# Redesigning a minibinder against Cu-Zn superoxide dismutase

The binder covered one exposed strand of a Cu-Zn superoxide dismutase from the Terrabacteria group, along with neighboring loops rich in proline and aromatic residues.

Target sequence: MPYARAFIKGNFLAPKLDGIVELYPYLEGTLVKVEIANLPPTKPISNNEAPVGPFGFHIHDGVTCEDPQNKFEQAKGHYNPSNMPHAFHAGDLPSLLSNYGYAYMIVYTDRFKPEEVIGKAIIIHKNPDDYRTQPAGNAGDRIGCGLIEKINETFT

Starting binder, 65 residues: RDDDDDYRFYIEIEPYDDGDGDRGSYRLTVRDKDGKILMVAYFTVSEEEAEYYLELVKKYFRRRR

Predicted complex (target, then binder):
């Protein structure tokens, strides 16, 4: 059973994007399961243009997806309780790989336990995380967001 | 600190379905040195772009300390 889940919805840059991210307690951290549909069409690497996809994927410190310009800017920066550089933020995760607009990924991270991130925003970016550039891997525009909510074990 | 020998990972990319001529359909699996699965993902990509995708996954895991 997942401990927490986020429903992801796209903004004007990816209006049909939607999906779910589930967090499972596992070993010393979290197993993150991702299913996202309707990612923008990928655009290959070019000498003078940033690629579209793989899509940057992070947990952010902010606690809202609301934003006056619908750019998810109120989600703030990456979740980083240990004050590490980018690529090693607790919230840094592998970029989403697209299967004809659908992303399926399961990844283990020991950088956080699920309870630590309840209420925080998950953000999908238009461009790949380069896992080097500070502060955010040069992942570009934010195109999807959802808040992580604890799953209650009450009635089904 | 470049090759701390207490952290290693292995990446496998395998076809899992027929592609559509210009693109292949693949399953990516990342394991640590003890065989534990760290990541599974499914994707389509041209063969030329597959190396770029692999390099990004390597960067995520290689800088883990």
């Amino acid at each position: 059973m997942p401990y927490a889940r986020a429903f992801i919805k796209g903004n004007f840059l990816a209006p049909k994007l939607d999906g779910i991210v589930e967090l499972y307690p596992y070993l010393e951290g979290t197993l993150v399961k991702v299913e996202i549909a309707n990612l923008p069409p990928t655009k290959p690497i070019s000498n003078n243009e940033a690629p579209v996809g793989p899509f940057g994927f992070h947990i952010h410190d902010g606690v809202t997806c609301e934003d006056p310009q619908n750019k998810f800017e109120q989600a703030k920066g990456h979740y980083n309780p240990s004050n590490m550089p980018h690529a090693f933020h607790a919230g840094d995760l592998p970029s989403l790989l697209s299967n004809y607009g659908y992303a399926y990924m399961i990844v283990y991270t020991d950088r956080f336990k699920p309870e630590e991130v309840i209420g925080k925003a998950i953000i999908i970016h238009k461009n790949p995380d380069d896992y080097r550039t500070q502060p955010a891997g040069n992942a570009g525009d934010r195109i999807g967001c959802g808040l992580i909510e604890k799953i209650n074990e009450t009635f089904t | 600190r470049d090759d701390d020998d207490d952290y290693r990972f292995y990446i496998e990319i395998e076809p899992y379905d027929d592609g559509d001529g210009d693109r292949g359909s693949y399953r990516l699996t990342v394991r640590d040195k003890d065989g534990k699965i760290l990541m599974v993902a499914y994707f389509t990509v041209s063969e030329e772009e597959a190396e770029y995708y692999l390099e990004l996954v390597k960067k995520y895991f290689r800088r883990r300390r």

The binder's third strand paired with the target strand running from Y104 to T109, while its second helix lay across target loop residues including P54, P94 and Y131. All structures and binding effects described here came from computation, and none was measured. Each design was compared with the working design, the best one up to that point, initially the starting binder.

## Design 1: Positions 38, 40 and 43

Changing L to E at position 38, V to N at 40 and F to E at 43, all in the third strand, was predicted to impair binding severely. Binder L38 and V40 had formed backbone hydrogen bonds with target Y108 and I106, and binder F43 had rested on target L97. The variant could not be placed reliably. Polar side chains may have suited this largely nonpolar surface poorly, though no single change could be blamed.

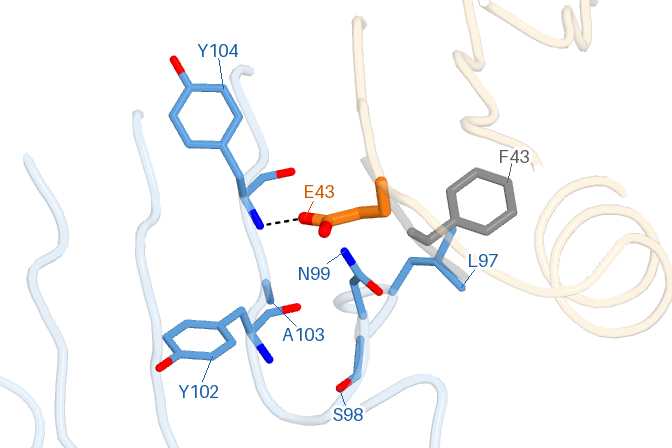
F to E at binder position 43 near target L97 and Y104, with the old side chain gray, the new one orange and target residues blue. In every panel, a dashed line is a polar contact in that particular model; some don't hold up in repeat predictions, and the text doesn't count them.

## Design 2: Positions 20, 39 and 60

With D to V at loop position 20, M to V at strand position 39 and Y to I at helix position 60, predicted affinity was far lower. Binder D20 had hydrogen-bonded to target Y100, and binder M39 had touched target P94, M105 and V107. Binder Y60 had covered target L93, P94 and Y131 and bonded to the target D92 backbone. No dependable complex emerged, perhaps because the shorter, branched replacements could not fill the space around target P94.

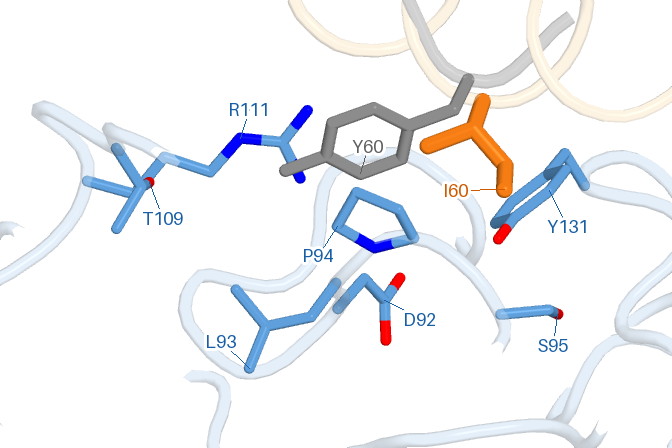
Y to I at binder position 60, laid onto the earlier pose near target D92, L93, P94 and Y131.

## Design 3: Position 40

V to E at strand position 40 was predicted to be harmful. The backbone hydrogen bond to target I106 survived, so the contacts did not explain the loss.

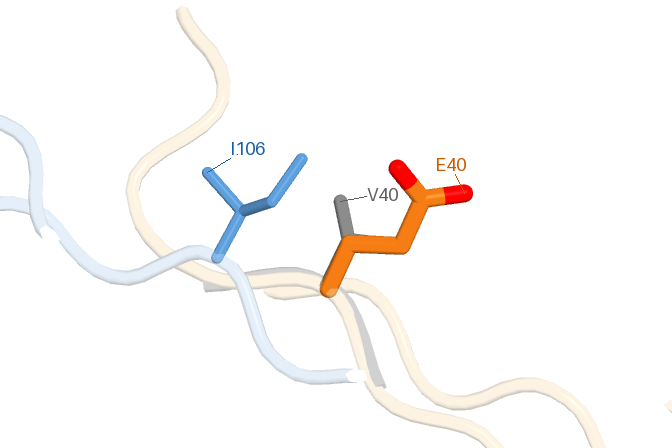
V to E at binder position 40 beside target I106.

## Design 4: Positions 39, 44 and 64

M to Q at position 39 and T to S at 44 in the strand, with R to Q at loop position 64, were together predicted to destabilize the complex. Binder Q39 still reached target P94, M105 and V107, but placed a polar amide among nonpolar groups. Binder S44 kept its bonds to the target S98 and Y100 backbone while losing packing against target N99. Binder Q64 traded a salt bridge with target D110 for a hydrogen bond to target R111. Relieving the like-charge pairing with that arginine apparently did not offset the other effects.

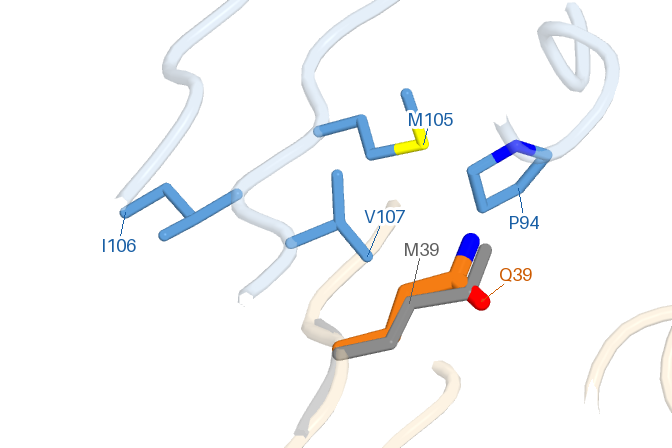
M to Q at binder position 39 among target P94, M105 and V107.

## Design 5: Positions 42, 44 and 60

Y to Q at position 42 and T to F at 44 in the strand, plus Y to F at helix position 60, were predicted to be highly damaging. Binder Q42 retained contact with target Y104, but binder F44 lost the bonds to the target S98 and Y100 backbone. Binder F60, lacking a hydroxyl, no longer bonded to target D92 and also left target Y131. New contacts with target N99, S95 and L97 seemed insufficient compensation.

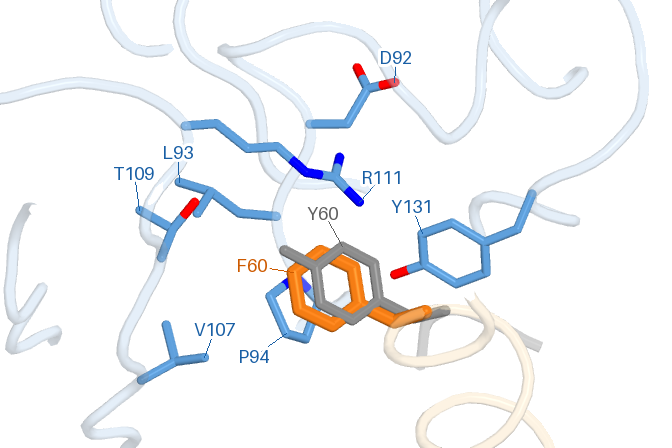
Y to F at binder position 60 near target D92, L93, P94 and Y131.

## Design 6: Position 61

F to W at helix position 61 was predicted to improve binding. The phenylalanine had only grazed target V107, whereas the larger indole packed against it, probably filling nonpolar space more completely. Binder R63 also gained hydrogen bonds to target R111 and Y131, although binder Y60 lost its bond to target D92 and binder Y52 loosened from target P128. This became the working design, and W61 was carried forward.

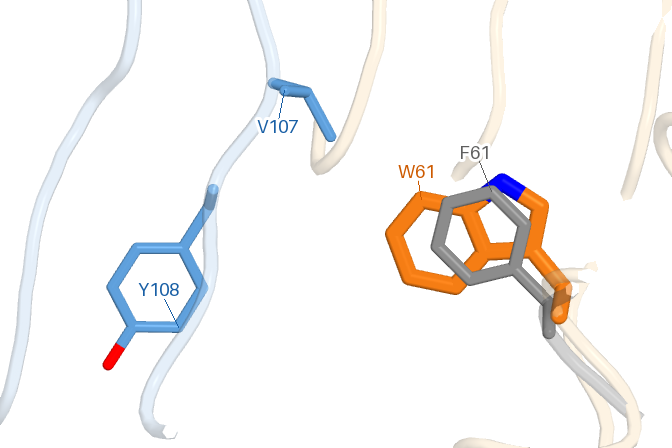
F to W at binder position 61 beside target V107 and Y108.

## Design 7: Position 40

V to E at strand position 40, now alongside W61, was predicted to be tolerated, with essentially no change in binding. The backbone bond to target I106 persisted, and binder L38 gained packing against target Y108. The contrast with design 3 suggested that glutamate's cost depended on the surrounding binder. The working design kept valine.

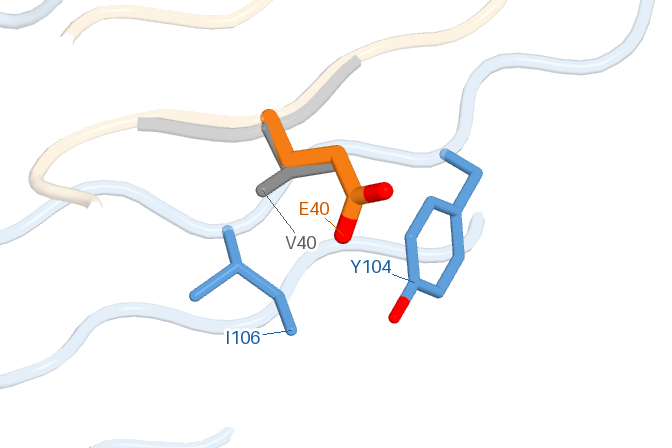
V to E at binder position 40 near target Y104 and I106.

## Design 8: Positions 39, 41 and 44

After the strand changes M to Q at position 39, A to Q at 41 and T to S at 44, predicted affinity was lower. Binder Q41 extended beyond alanine's contact with target M105 to touch target L97 and bond to the target S95 and L97 backbone. Binder Q39 again sat among nonpolar residues, and binder S44 again lost packing on target N99. That pair had also appeared in design 4, making it a plausible but unproven cause.

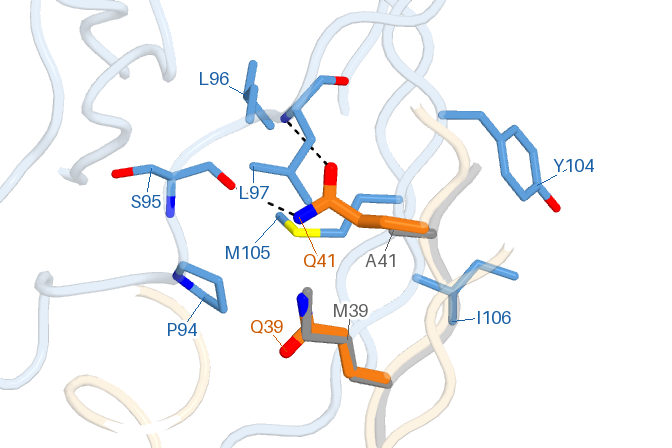
M to Q at binder position 39 and A to Q at 41, near target P94, S95, L97 and M105.

## Design 9: Positions 41, 49 and 63

A to G at strand position 41, with E to D at 49 and R to M at 63 in the helix, was predicted to impair binding. Binder G41 lacked the methyl group that had touched target M105, and the shorter binder D49 hardly reached target P44. Binder M63 preserved packing on target A87 and F88 but lost arginine's hydrogen bonds to target R111 and Y131. These losses probably outweighed removing a positive charge near target R132.

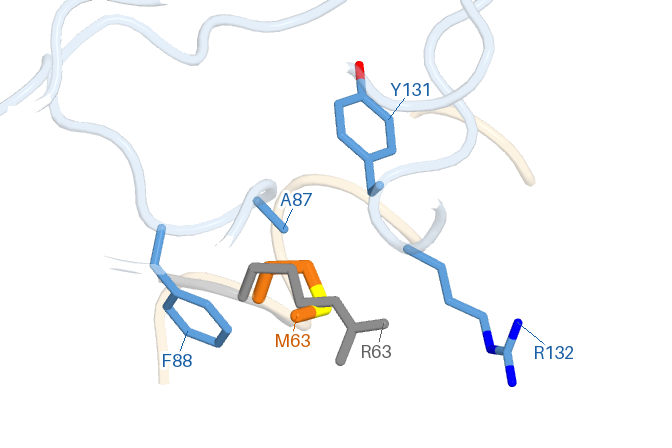
R to M at binder position 63 near target A87, F88, Y131 and R132.

## Design 10: Position 42

Y to I at strand position 42 was predicted to destabilize the complex greatly. The tyrosine had lain against target Y104 and paired with its backbone, while the variant found no convincing binding position. Isoleucine suits strands, so the loss more likely reflected something specific to tyrosine's side chain.

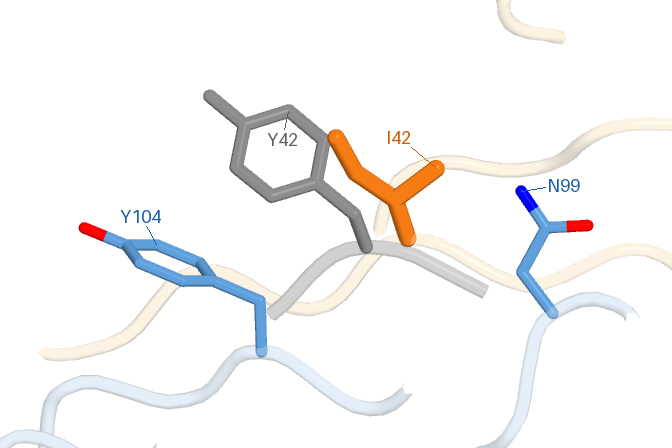
Y to I at binder position 42 near target N99 and Y104.

## Design 11: Position 20

D to F at loop position 20 was predicted to be damaging. Aspartate had hydrogen-bonded to target Y100, but phenylalanine made no lasting target contact, and binder R23 also lost its packing on that tyrosine. The ring could not replace a hydrogen-bond acceptor, which may have freed the loop.

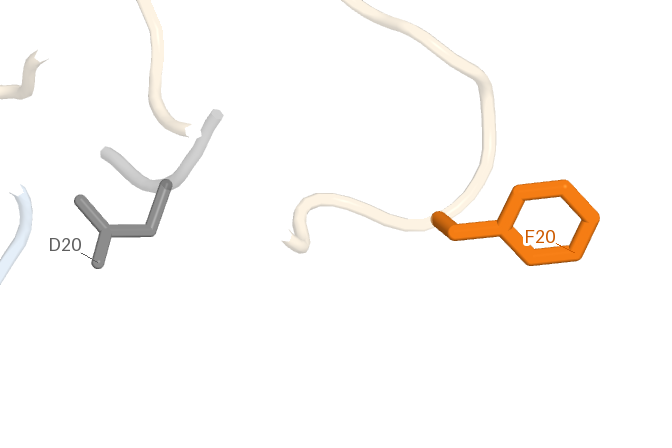
D to F at binder position 20, with the old binder laid onto the new pose and no target residue close enough to draw.

## Design 12: Position 42

For Y to F at strand position 42, predicted affinity was much lower. Phenylalanine retained the ring that had packed on target Y104, yet the modelled placement became uncertain. This implicated the hydroxyl, although the earlier contacts showed no partner for it and left its role unexplained.

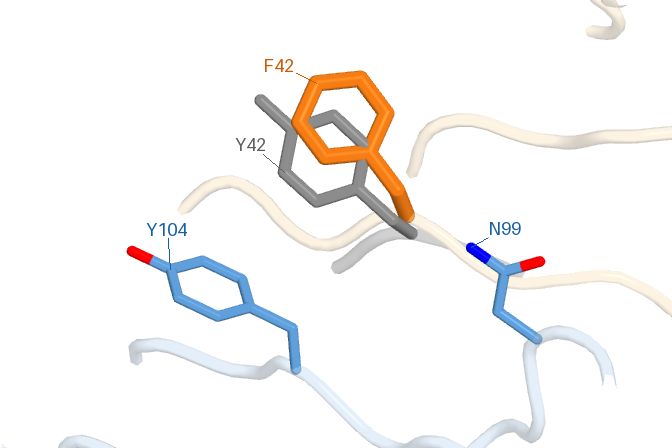
Y to F at binder position 42, laid onto the earlier pose near target N99 and Y104.

## Design 13: Position 38

L to Q at strand position 38 was predicted to be very harmful. The backbone bond to target Y108 remained, while binder D20 lost its distant bond to target Y100. These contacts hardly explained so large an effect, though leucine may have offered a better nonpolar surface beside the target Y108 ring.

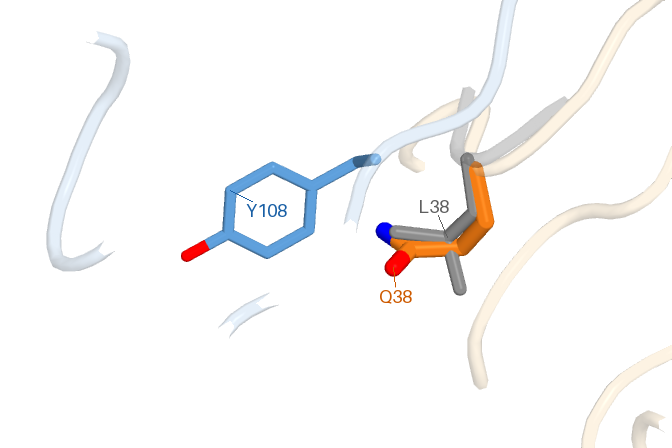
L to Q at binder position 38 beside target Y108.

## Design 14: Position 38

L to E at strand position 38 was predicted to impair binding sharply. Leucine had paired with target Y108, but glutamate yielded no trustworthy arrangement of the complex. Since neutral glutamine had also fared badly, losing leucine seemed a better explanation than charge alone.

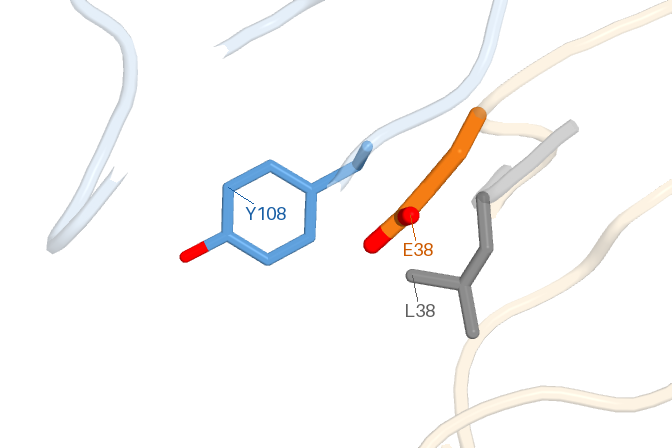
L to E at binder position 38, laid onto the earlier pose beside target Y108.

## Design 15: Positions 20, 42 and 49

D to A at loop position 20, Y to F at strand position 42 and E to L at helix position 49 were predicted to destabilize the complex severely. The original residues had contacted target Y100, Y104 and P44, respectively, and the variant's placement was unresolved. The change at 42 had been as damaging alone, so little could be learned about the other two.

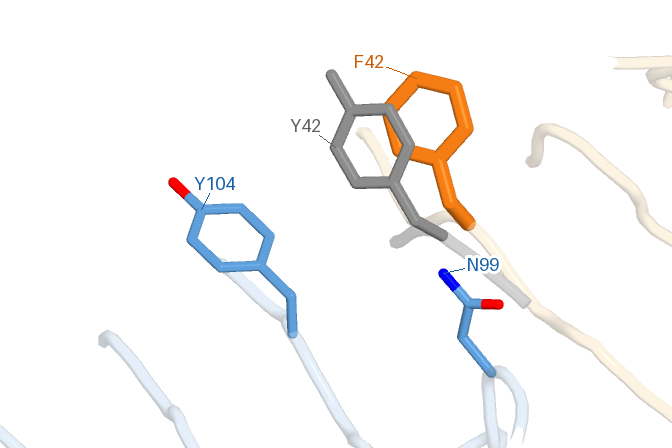
Y to F at binder position 42, laid onto the earlier pose near target N99 and Y104.

## Design 16: Positions 41, 52 and 56

A to S at strand position 41, with Y to R at 52 and L to V at 56 in the helix, was predicted to be advantageous. Binder S41 kept contact with target M105, added target L97 and bonded to the target Y104 backbone, although binder Y42 lost its own backbone bond there. Binder Y52 had only brushed the target's prolines, whereas arginine packed on target I45 and P51 and bonded to the target G53 backbone.

Binder V56 retained leucine's contacts with target P54 and P128, while binder Y53 and V57 gained packing on target G53 and L97, respectively, suggesting a closer helix fit. All three changes entered the working design.

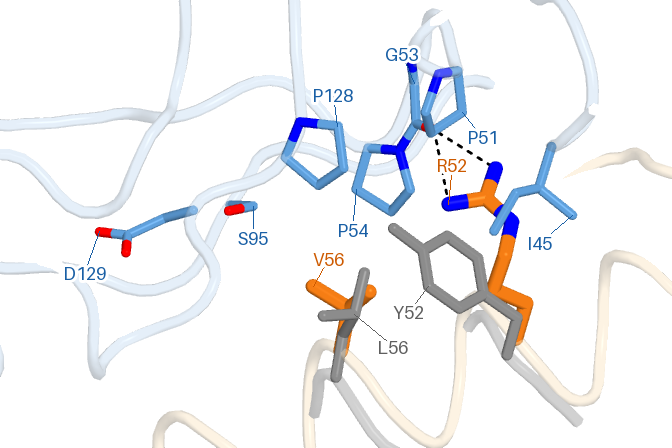
Y to R at binder position 52 and L to V at 56, near target I45, P51, G53, P54 and P128.

## Design 17: Position 52

R to Y at helix position 52 was predicted to impair binding. Tyrosine touched target P54 but gave up arginine's packing on target I45 and P51 and its bond to target G53. Binder S41 also lost contact with target L97. This reversal supported a contribution from binder R52, probably because its long chain combined packing with a hydrogen-bonding tip. The working design kept arginine.

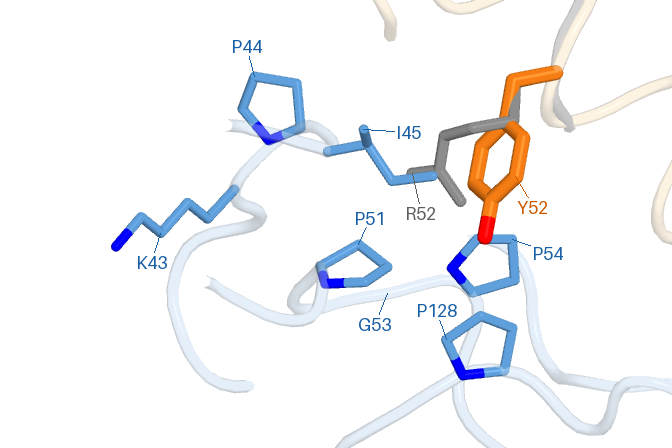
R to Y at binder position 52 near target I45, P51, G53 and P54.

## The final design

Design 16 was the best overall, with a confidently modelled interface and higher predicted affinity than the starting binder. It carried S41, R52, V56 and W61.

Final sequence: RDDDDDYRFYIEIEPYDDGDGDRGSYRLTVRDKDGKILMVSYFTVSEEEAERYLEVVKKYWRRRR

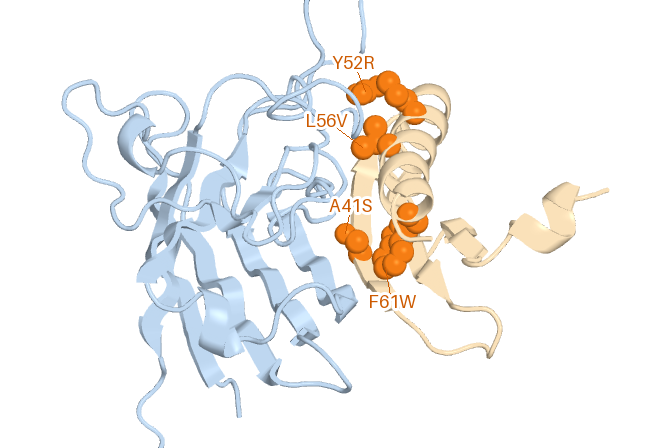
The final complex, with the target pale blue, the binder pale orange and side chains differing from the start as orange spheres.

## What this target wants

The predictions favored a binder strand paired along the target's exposed strand, with leucine at 38 beside target Y108 and tyrosine at 42 against target Y104. Polar replacements at 38, and isoleucine or even phenylalanine at 42, carried large predicted penalties. Glutamate at 40 was at best neutral.

In the binder helix, the predictions favored bulky tryptophan at 61 against target V107 and arginine at 52 reaching target I45, P51 and G53. In the loop, they preferred a hydrogen-bonding aspartate at 20, near target Y100, over phenylalanine.

Evidence elsewhere came only from combined changes. It favored the small binder residues S41 and V56, and retaining binder M39, F43 and Y60 on the nonpolar patch around target P94, L97 and M105. It also favored keeping binder T44, E49, R63 and R64 for their packing and polar contacts with the target's loops.